Biochemist: What surface of the target does this binder cover?

Structural biologist: A helical surface of Drosophila GH19277, with charged, polar and hydrophobic side chains. The structures and binding effects here all come from prediction, with none measured at the bench.

Biochemist: The target sequence is: MSDPRIRYLKKLTNTVLFLLNRQQFHMHQIDVEQDRLKASINRSEANHKKLEHMNLIREYQLLLTECSSQLDKQQKKLYKYLEMHPDLEDVKLYQQADSDSKDSLSTA

The starting antibody Fv is: VH: QITLKESGPTLVKPTQTLTLTCTVSGFDLALRYIHWIRQPPGKALEWLGVIYDKDSPDYNAAFMSRLTITKDNSKNQVVLTMNNMDPVDTATYYCAREYGWQKIFGYWGQGTLVTVSS VL: DIQMTQSPSSLSASVGDRVTITCKASQDIDDDLAWYQQKPGKAPKLLIYDATSRLTGVPDRFSGSGYGTDFTFTISSLQPEDIATYFCQQGDDIPLTFGQGTKLEIK

A model of the two together, with the target as the first chain:
């Protein structure tokens, strides 16, 4: 429990979990704003309303790209750390971290 | 255009509390993380802490007992409070935004020099 | 805490020279290393991230290399406007830590 390697493994795992959650959120928000834009066009709403949705889509797309890049990096770091410390493999945290290090971008 | 600007007192007496406000524009504060970093004259930068979501900070352990960072997304403001100031806390204080969801800083305020002296 | 050891602490070079600055981390940080330029009275400017990637708008003469613990920052042909202090920063673990800097001067 006080093993520094377990503390760091928990930190890496929490970082990956955070980024997975953020990635899923950004993907979902893009879909939501795309639906809102489509509805706004169908209702012939004012141009500033349509532009608001377009700007949000662009912002969420940028956030998704940035988040996905960092997620890939952190998953590789987590995987590398697990490979360096196989003596921790029986710890429940290790098993969860191993699963999180391998999650696909498309499953978020 | 992304901007950050620090404001607050430039002179503080020893033992007093410092309060600095970082005002941001050009991005949605609710979706980004803001850090506080200071630079004593002629010395290396020191990371103080970060505010993630509302009420979700992380602090440098060296400052944790006297440091509070908060954010108000509706005002586009992040506030640093540091208690019990000492002359060794004299530094230029910066707020900065992360680049690309990495703990590195692509956007900085101009900084504000805070002098702690009698 | 991850210690960032930077060398040299100061450097004088002529316009056109190749300048090399090194930074060593006390533990493996993969490529979580950034390089900054800071001119007097100004905030730091991010030049290189992920050890080797230049930000848009940063001139090609600036480059970074390294992985793990040993990192190098290079200015291929020094220009007069490159007079500044340069420093590295690890982004791997909190507290985030910075090198002491290298003050670069023109001869």
């Amino acid at each position: 429990m006080s093993d520094p390697r377990i503390r760091y493994l928990k930190k890496l795992t929490n970082t990956v979990l955070f980024l997975l959650n953020r990635q899923q959120f950004h993907m979902h928000q893009i879909d939501v704003e795309q639906d809102r834009l489509k509805a706004s066009i169908n209702r012939s709403e004012a141009n500033h309303k349509k532009l608001e949705h377009m700007n949000l889509i662009r912002e969420y797309q940028l956030l998704l790209t940035e988040c996905s890049s960092q997620l890939d990096k952190q998953q590789k770091k987590l995987y590398k750390y697990l490979e360096m410390h196989p003596d921790l493999e029986d710890v429940k945290l290790y098993q969860q971290a191993d699963s999180d290090s391998k999650d696909s971008l498309s499953t978020a | 255009q992304i901007t950050l600007k620090e404001s607050g007192p430039t002179l503080v007496k020893p033992t007093q509390t410092l309060t600095l406000t970082c005002t941001v524009s050009g991005f949605d504060l609710a979706l980004r993380y803001i850090h506080w970093i200071r630079q004593p004259p002629g010395k290396a930068l020191e990371w103080l802490g970060v505010i993630y979501d509302k009420d979700s900070p992380d602090y440098n352990a060296a400052f944790m007992s006297r440091l509070t960072i908060t954010k108000d997304n509706s005002k586009n403001q992040v506030v640093l409070t540091m208690n019990n100031m000492d002359p060794v806390d004299t530094a230029t204080y910066y707020c900065a935004r992360e680049y690309g969801w990495q703990k590195i800083f692509g956007y900085w305020g101009q900084g504000t020099l805070v002098t702690v002296s009698s | 805490d991850i210690q960032m050891t930077q060398s040299p602490s100061s450097l004088s070079a002529s316009v056109g020279d190749r300048v090399t600055i090194t930074c060593k981390a006390s533990q493996d940080i993969d490529d979580d290393l950034a390089w900054y330029q800071q001119k007097p009275g100004k905030a730091p400017k991010l030049l290189i991230y992920d050890a080797t990637s230049r930000l848009t708008g940063v001139p090609d003469r600036f480059s970074g290399s390294g992985y793990g613990t040993d990192f190098t920052f290079t200015i291929s042909s020094l220009q007069p406007e490159d007079i500044a202090t340069y420093f590295c920063q690890q982004g791997d673990d909190i507290p985030l830590t910075f090198g002491q800097g290298t003050k670069l001067e023109i001869k």

Numbering is sequential along each chain. Binder residues are marked VH or VL, and the rest are the target's.

The first step is VH p.Leu31Phe/VL p.Asp93Lys, in CDR-H1 and CDR-L3. Does it sacrifice binding strength?

Structural biologist: The start has no reliable pose, so the old contacts are unknown. Yes, predicted strength is sacrificed. The variant's pose is also too uncertain to explain why, and the start remains the working design.

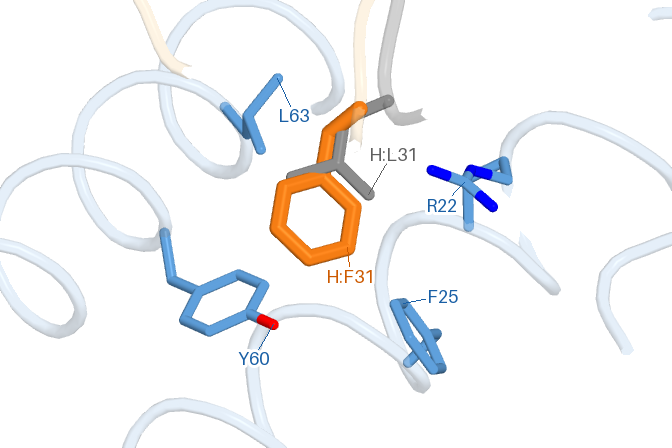
VH p.Leu31Phe with target Arg22, Phe25, Tyr60 and Leu63; close-ups show the old side chain gray, the new orange and target residues blue. Each close-up shows one of several predicted models, with close polar atoms joined by dashes; the text follows the consensus of the predictions, so the two can differ.

Biochemist: Tell me whether VH p.Asp53Asn, in CDR-H2, gains or loses affinity.

Structural biologist: The aspartate's partners are likewise unknown, and predicted affinity is about unchanged. Removing the charge leaves the pose unresolved, and we keep aspartate.

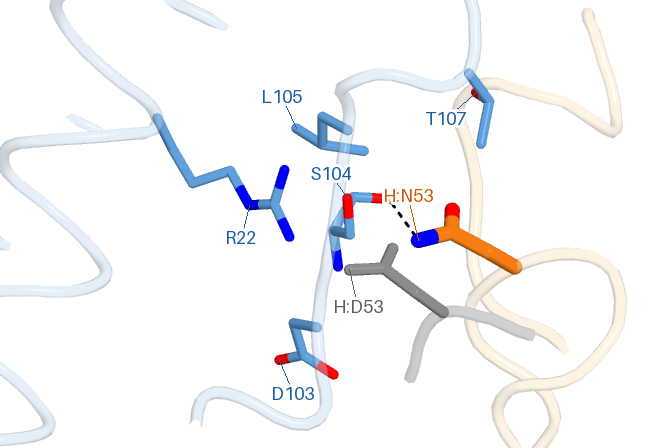
VH p.Asp53Asn with target Arg22, Asp103, Ser104 and Leu105.

Biochemist: Should VH p.Arg32Tyr, in CDR-H1, be considered a gain-of-binding variant?

Structural biologist: I can't assign the arginine any contacts here. No, the variant loses predicted binding and is dropped, with no dependable pose to suggest a reason.

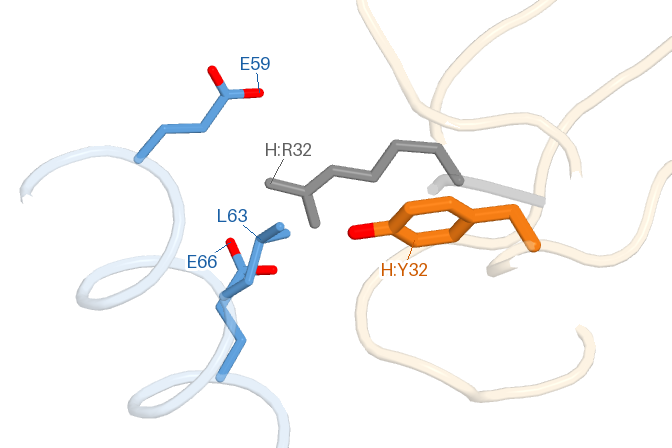
VH p.Arg32Tyr with target Glu59, Leu63 and Glu66.

Biochemist: What happens to binding when CDR-H2 carries VH p.Lys54Asn?

Structural biologist: The lysine's contacts are unknown too. Predicted binding improves greatly, and this becomes the working design. The asparagine makes no consistent target contact, so contacts don't explain the gain. Perhaps the long, positive lysine hinders docking.

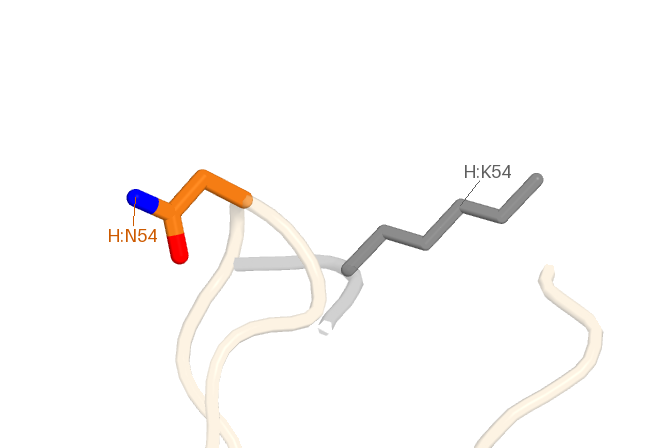
VH p.Lys54Asn, with the old binder superimposed on the new pose and no target residue near enough to draw.

Biochemist: Does VH p.Arg32Tyr/VL p.Asp93Glu sacrifice binding strength?

Structural biologist: VH Arg32 now forms salt bridges with Glu59 and Glu66 and rests against Leu63, while VL Asp93 has no regular partner. Yes, predicted strength falls sharply, so neither replacement stays. The tyrosine keeps only Leu63, the glutamate finds no partner, and the pose shifts. The lost bridges are the likely cause, though this step doesn't isolate them.

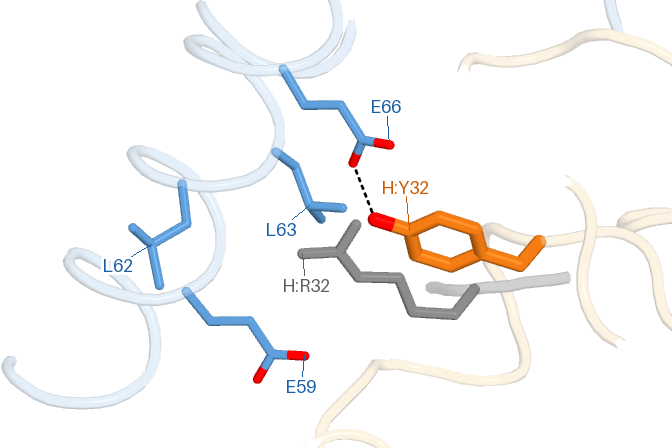
VH p.Arg32Tyr with target Glu59, Leu62, Leu63 and Glu66.

Biochemist: Tell me whether VH p.Gly100Asn/p.Gln102Asn, in CDR-H3, gains or loses affinity.

Structural biologist: The glycine grazes Glu66, and the glutamine lies against Gln70. The variant loses much predicted affinity and is discarded. VH Asn100 presses on Glu66, the shorter VH Asn102 scarcely reaches Gln70, and VH Trp101 between them loses His26, Cys67 and Gln70. Either replacement may disturb the loop's fit.

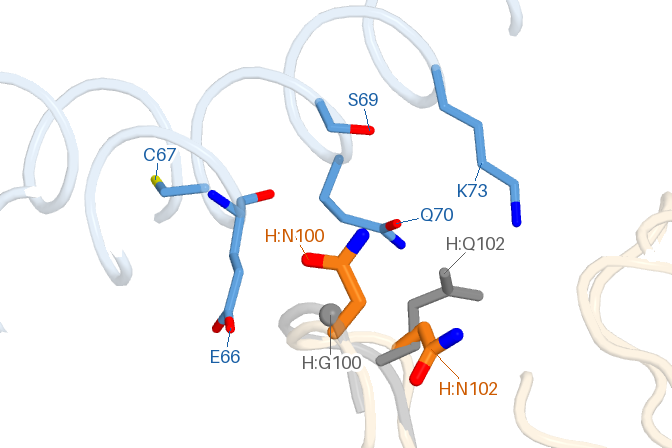
VH p.Gly100Asn/p.Gln102Asn with target Glu66, Cys67, Ser69 and Gln70.

Biochemist: Should VL p.Asp32Glu, in CDR-L1, count as a gain-of-binding variant?

Structural biologist: The aspartate forms a salt bridge with Lys77. Yes, the variant gains predicted binding and is carried forward. Glutamate bridges both Lys73 and Lys77 and hydrogen-bonds to Gln74, probably because its extra methylene extends its reach. VL Asp30 also gains a bridge to Lys77, although VH Trp101 loses Gln70.

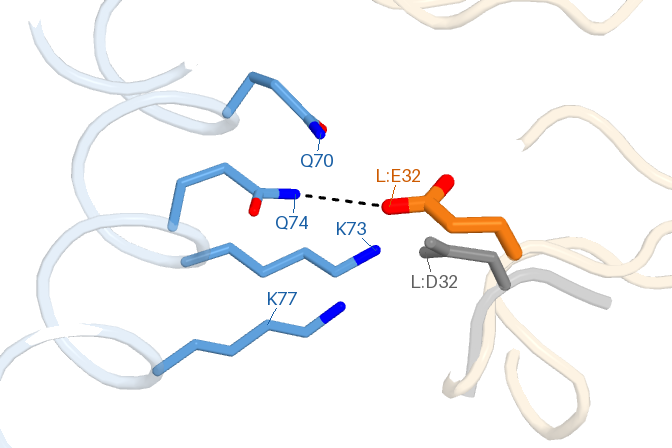
VL p.Asp32Glu with target Gln70, Lys73, Gln74 and Lys77.

Biochemist: What happens with VH p.Asp28Phe/p.Arg97Lys, in CDR-H1 and CDR-H3?

Structural biologist: The aspartate sits against Glu59, and the arginine has no lasting target contact. Predicted binding stays about level, so the working design stands. The phenylalanine covers Asn55, Leu56 and Glu59, while the lysine remains unengaged. The wider contact brings no evident net benefit.

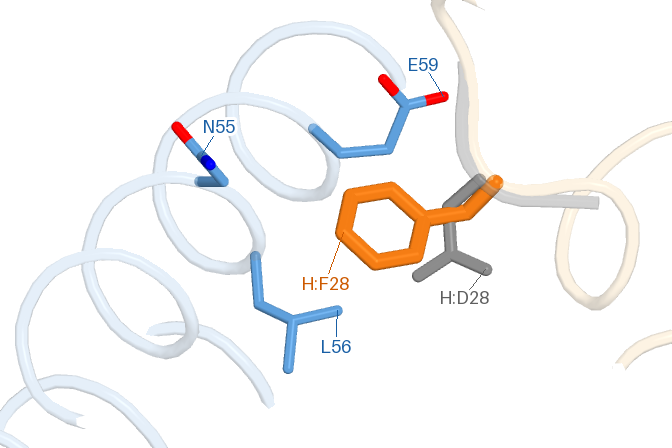
VH p.Asp28Phe with target Asn55, Leu56 and Glu59.

Biochemist: Does VH p.Asp28Tyr/p.Trp101Tyr sacrifice binding strength?

Structural biologist: The aspartate touches Glu59, and the tryptophan lies against Phe18, Arg22, His26, Leu63, Glu66 and Cys67. No, predicted strength improves, and both replacements join the working design. VH Tyr28 covers Asn55, Leu56 and Glu59. VH Tyr101 trades Phe18 and Leu63 for Leu19 and Gln70, and adds hydrogen bonds to Arg22 and His26. A smaller ring with a hydroxyl may suit that partly polar patch, but neither replacement can take the credit alone.

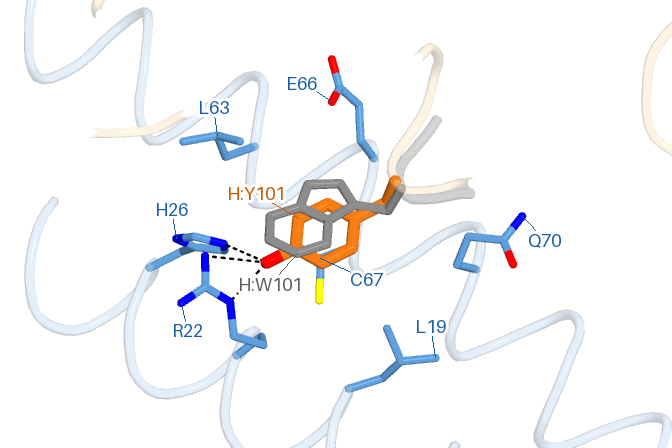
VH p.Trp101Tyr with target Leu19, Arg22, His26, Glu66 and Gln70.

Biochemist: Tell me whether VH p.Phe27Asn/p.Asp53Glu gains or loses affinity.

Structural biologist: The phenylalanine, in CDR-H1, brushes Glu59, and the aspartate forms a salt bridge with Arg22. Predicted affinity drops steeply, so we keep neither replacement. The glutamate retains the bridge and the asparagine meets Leu56, but the pose moves: VH Tyr28 loses Leu56 and Glu59, and VH Leu31 loses Glu59. The phenylalanine may support its loop, or the longer acid may displace the binder.

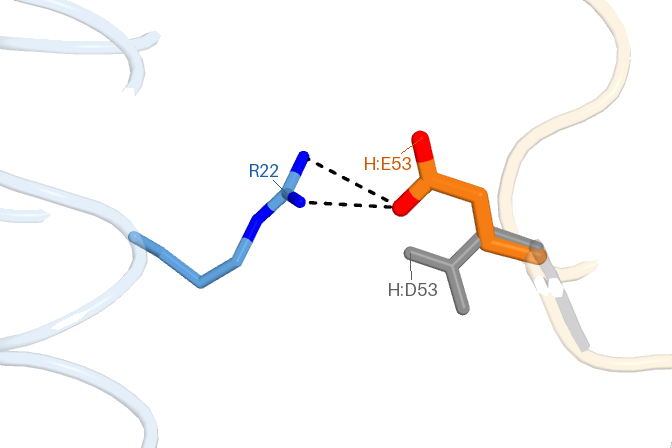
VH p.Asp53Glu with target Arg22, the old binder superimposed on the new pose.

Biochemist: Should VH p.Arg32Val be considered a gain-of-binding variant?

Structural biologist: The arginine still bridges Glu59 and Glu66 and leans on Leu63. No, the variant loses heavily in predicted binding and is dropped. Valine holds no stable target contact. This lone replacement suggests that the position needs arginine's length and positive charge.

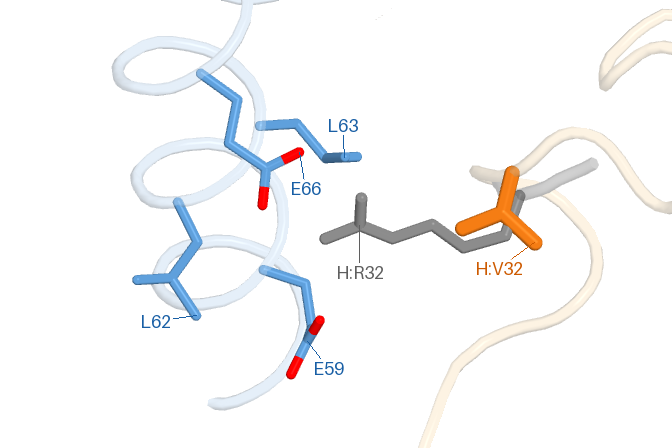
VH p.Arg32Val with target Glu59, Leu62, Leu63 and Glu66.

Biochemist: What happens when the binder carries VH p.Arg32Asn/p.Asp53Glu?

Structural biologist: The arginine has those same partners, and the aspartate pairs with Arg22. Predicted binding deteriorates, so the working design stands. The glutamate keeps the Arg22 bridge, but the asparagine offers only a hydrogen bond to Glu59, and VH Tyr101 loses its hydrogen bond to Arg22. A neutral amide probably substitutes poorly for arginine, though both replacements may contribute.

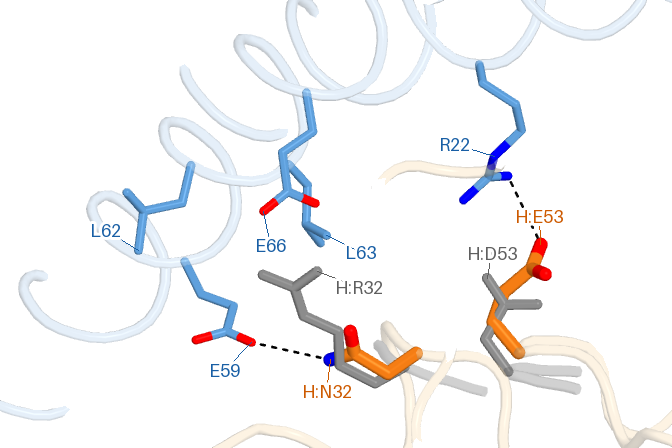
VH p.Arg32Asn/p.Asp53Glu with target Arg22, Glu59, Leu63 and Glu66.

Biochemist: Does VH p.Phe27Tyr, at the ring that brushes Glu59, sacrifice binding strength?

Structural biologist: Yes, predicted strength is sacrificed, and phenylalanine stays. Tyrosine touches Glu59 just as lightly, so the contacts don't explain the loss.

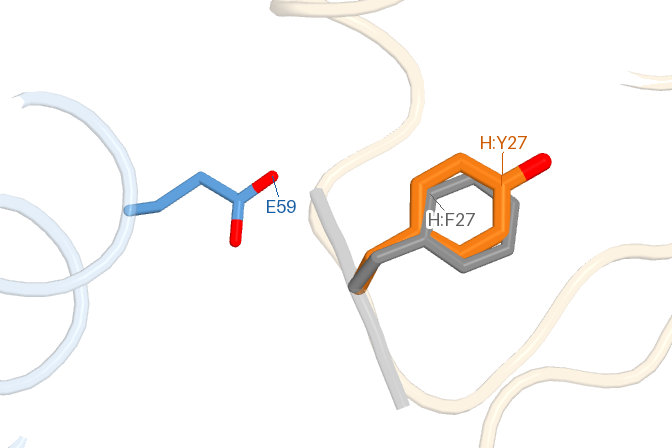
VH p.Phe27Tyr with target Glu59.

Biochemist: Tell me whether VL p.Glu32Tyr gains or loses affinity, given that the glutamate engages Lys73, Gln74 and Lys77.

Structural biologist: Neither; predicted affinity is about unchanged, and we keep glutamate. Tyrosine gives up the salt bridges but hydrogen-bonds to Gln74 and Lys77 and rests on Gln74, while CDR-H3 contacts rearrange. Both residues reach Gln74 where aspartate doesn't, so reach and hydrogen bonding may matter more than charge.

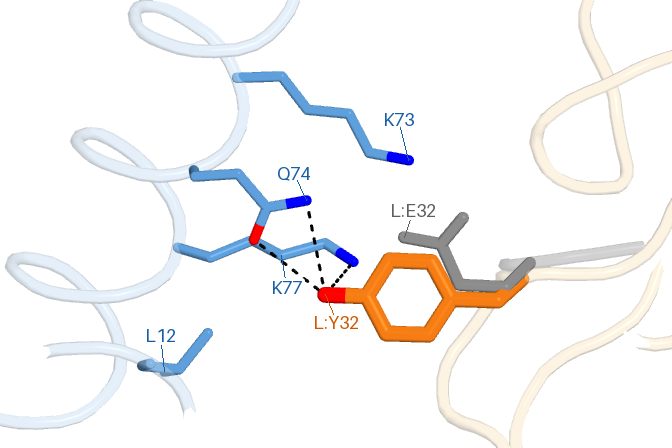
VL p.Glu32Tyr with target Leu12, Lys73, Gln74 and Lys77.

Biochemist: Should VH p.Gln102Thr, replacing the glutamine against Gln70, count as a gain-of-binding variant?

Structural biologist: No, the predicted effect is roughly neutral, and glutamine stays. Threonine still meets Gln70. The VH Gly100 backbone gains a hydrogen bond to Glu66, while VH Tyr101 exchanges Glu66 and Gln70 for Phe18, changes that may offset each other.

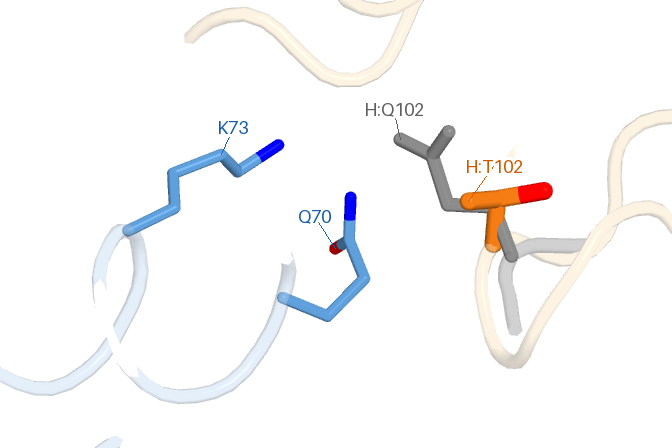
VH p.Gln102Thr with target Gln70 and Lys73.

Biochemist: Which design is best overall?

Structural biologist: The one carrying VH p.Asp28Tyr/p.Lys54Asn/p.Trp101Tyr and VL p.Asp32Glu. It has a confidently modelled interface and is predicted to bind far better than the start.

Its sequence is: VH: QITLKESGPTLVKPTQTLTLTCTVSGFYLALRYIHWIRQPPGKALEWLGVIYDNDSPDYNAAFMSRLTITKDNSKNQVVLTMNNMDPVDTATYYCAREYGYQKIFGYWGQGTLVTVSS VL: DIQMTQSPSSLSASVGDRVTITCKASQDIDDELAWYQQKPGKAPKLLIYDATSRLTGVPDRFSGSGYGTDFTFTISSLQPEDIATYFCQQGDDIPLTFGQGTKLEIK

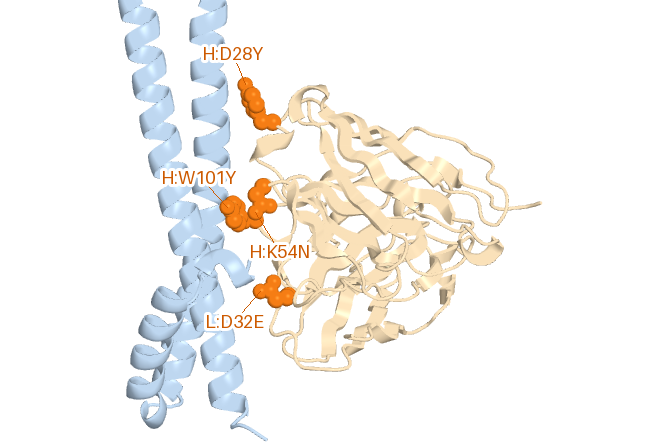
The whole final complex, with the target pale blue, the binder pale orange and side chains that differ from the start as orange spheres.

Biochemist: So what does this target want from a binder?

Structural biologist: The predictions favor complementary charges: arginine at VH 32 for Glu59 and Glu66, aspartate at VH 53 for Arg22, and acidic VL loops facing the lysines. VL Asp30, VL Asp31, VL Glu32 and VL Asp50 gather around Lys73 and Lys77, while VL Asp92 pairs with Lys11.

For packing, they favor tyrosines at VH 28 and VH 101, taken together, with VH Leu31 against Glu59, Tyr60 and Leu63. VL 32 seems to need a far-reaching hydrogen-bonding side chain, glutamate or tyrosine, and VH 102 accepts glutamine or threonine.

They argue against replacing VH Arg32 or putting asparagines at VH 100 and VH 102 together. Even where contact is slight or absent, they favor keeping phenylalanine at VH 27 and choosing asparagine over lysine at VH 54.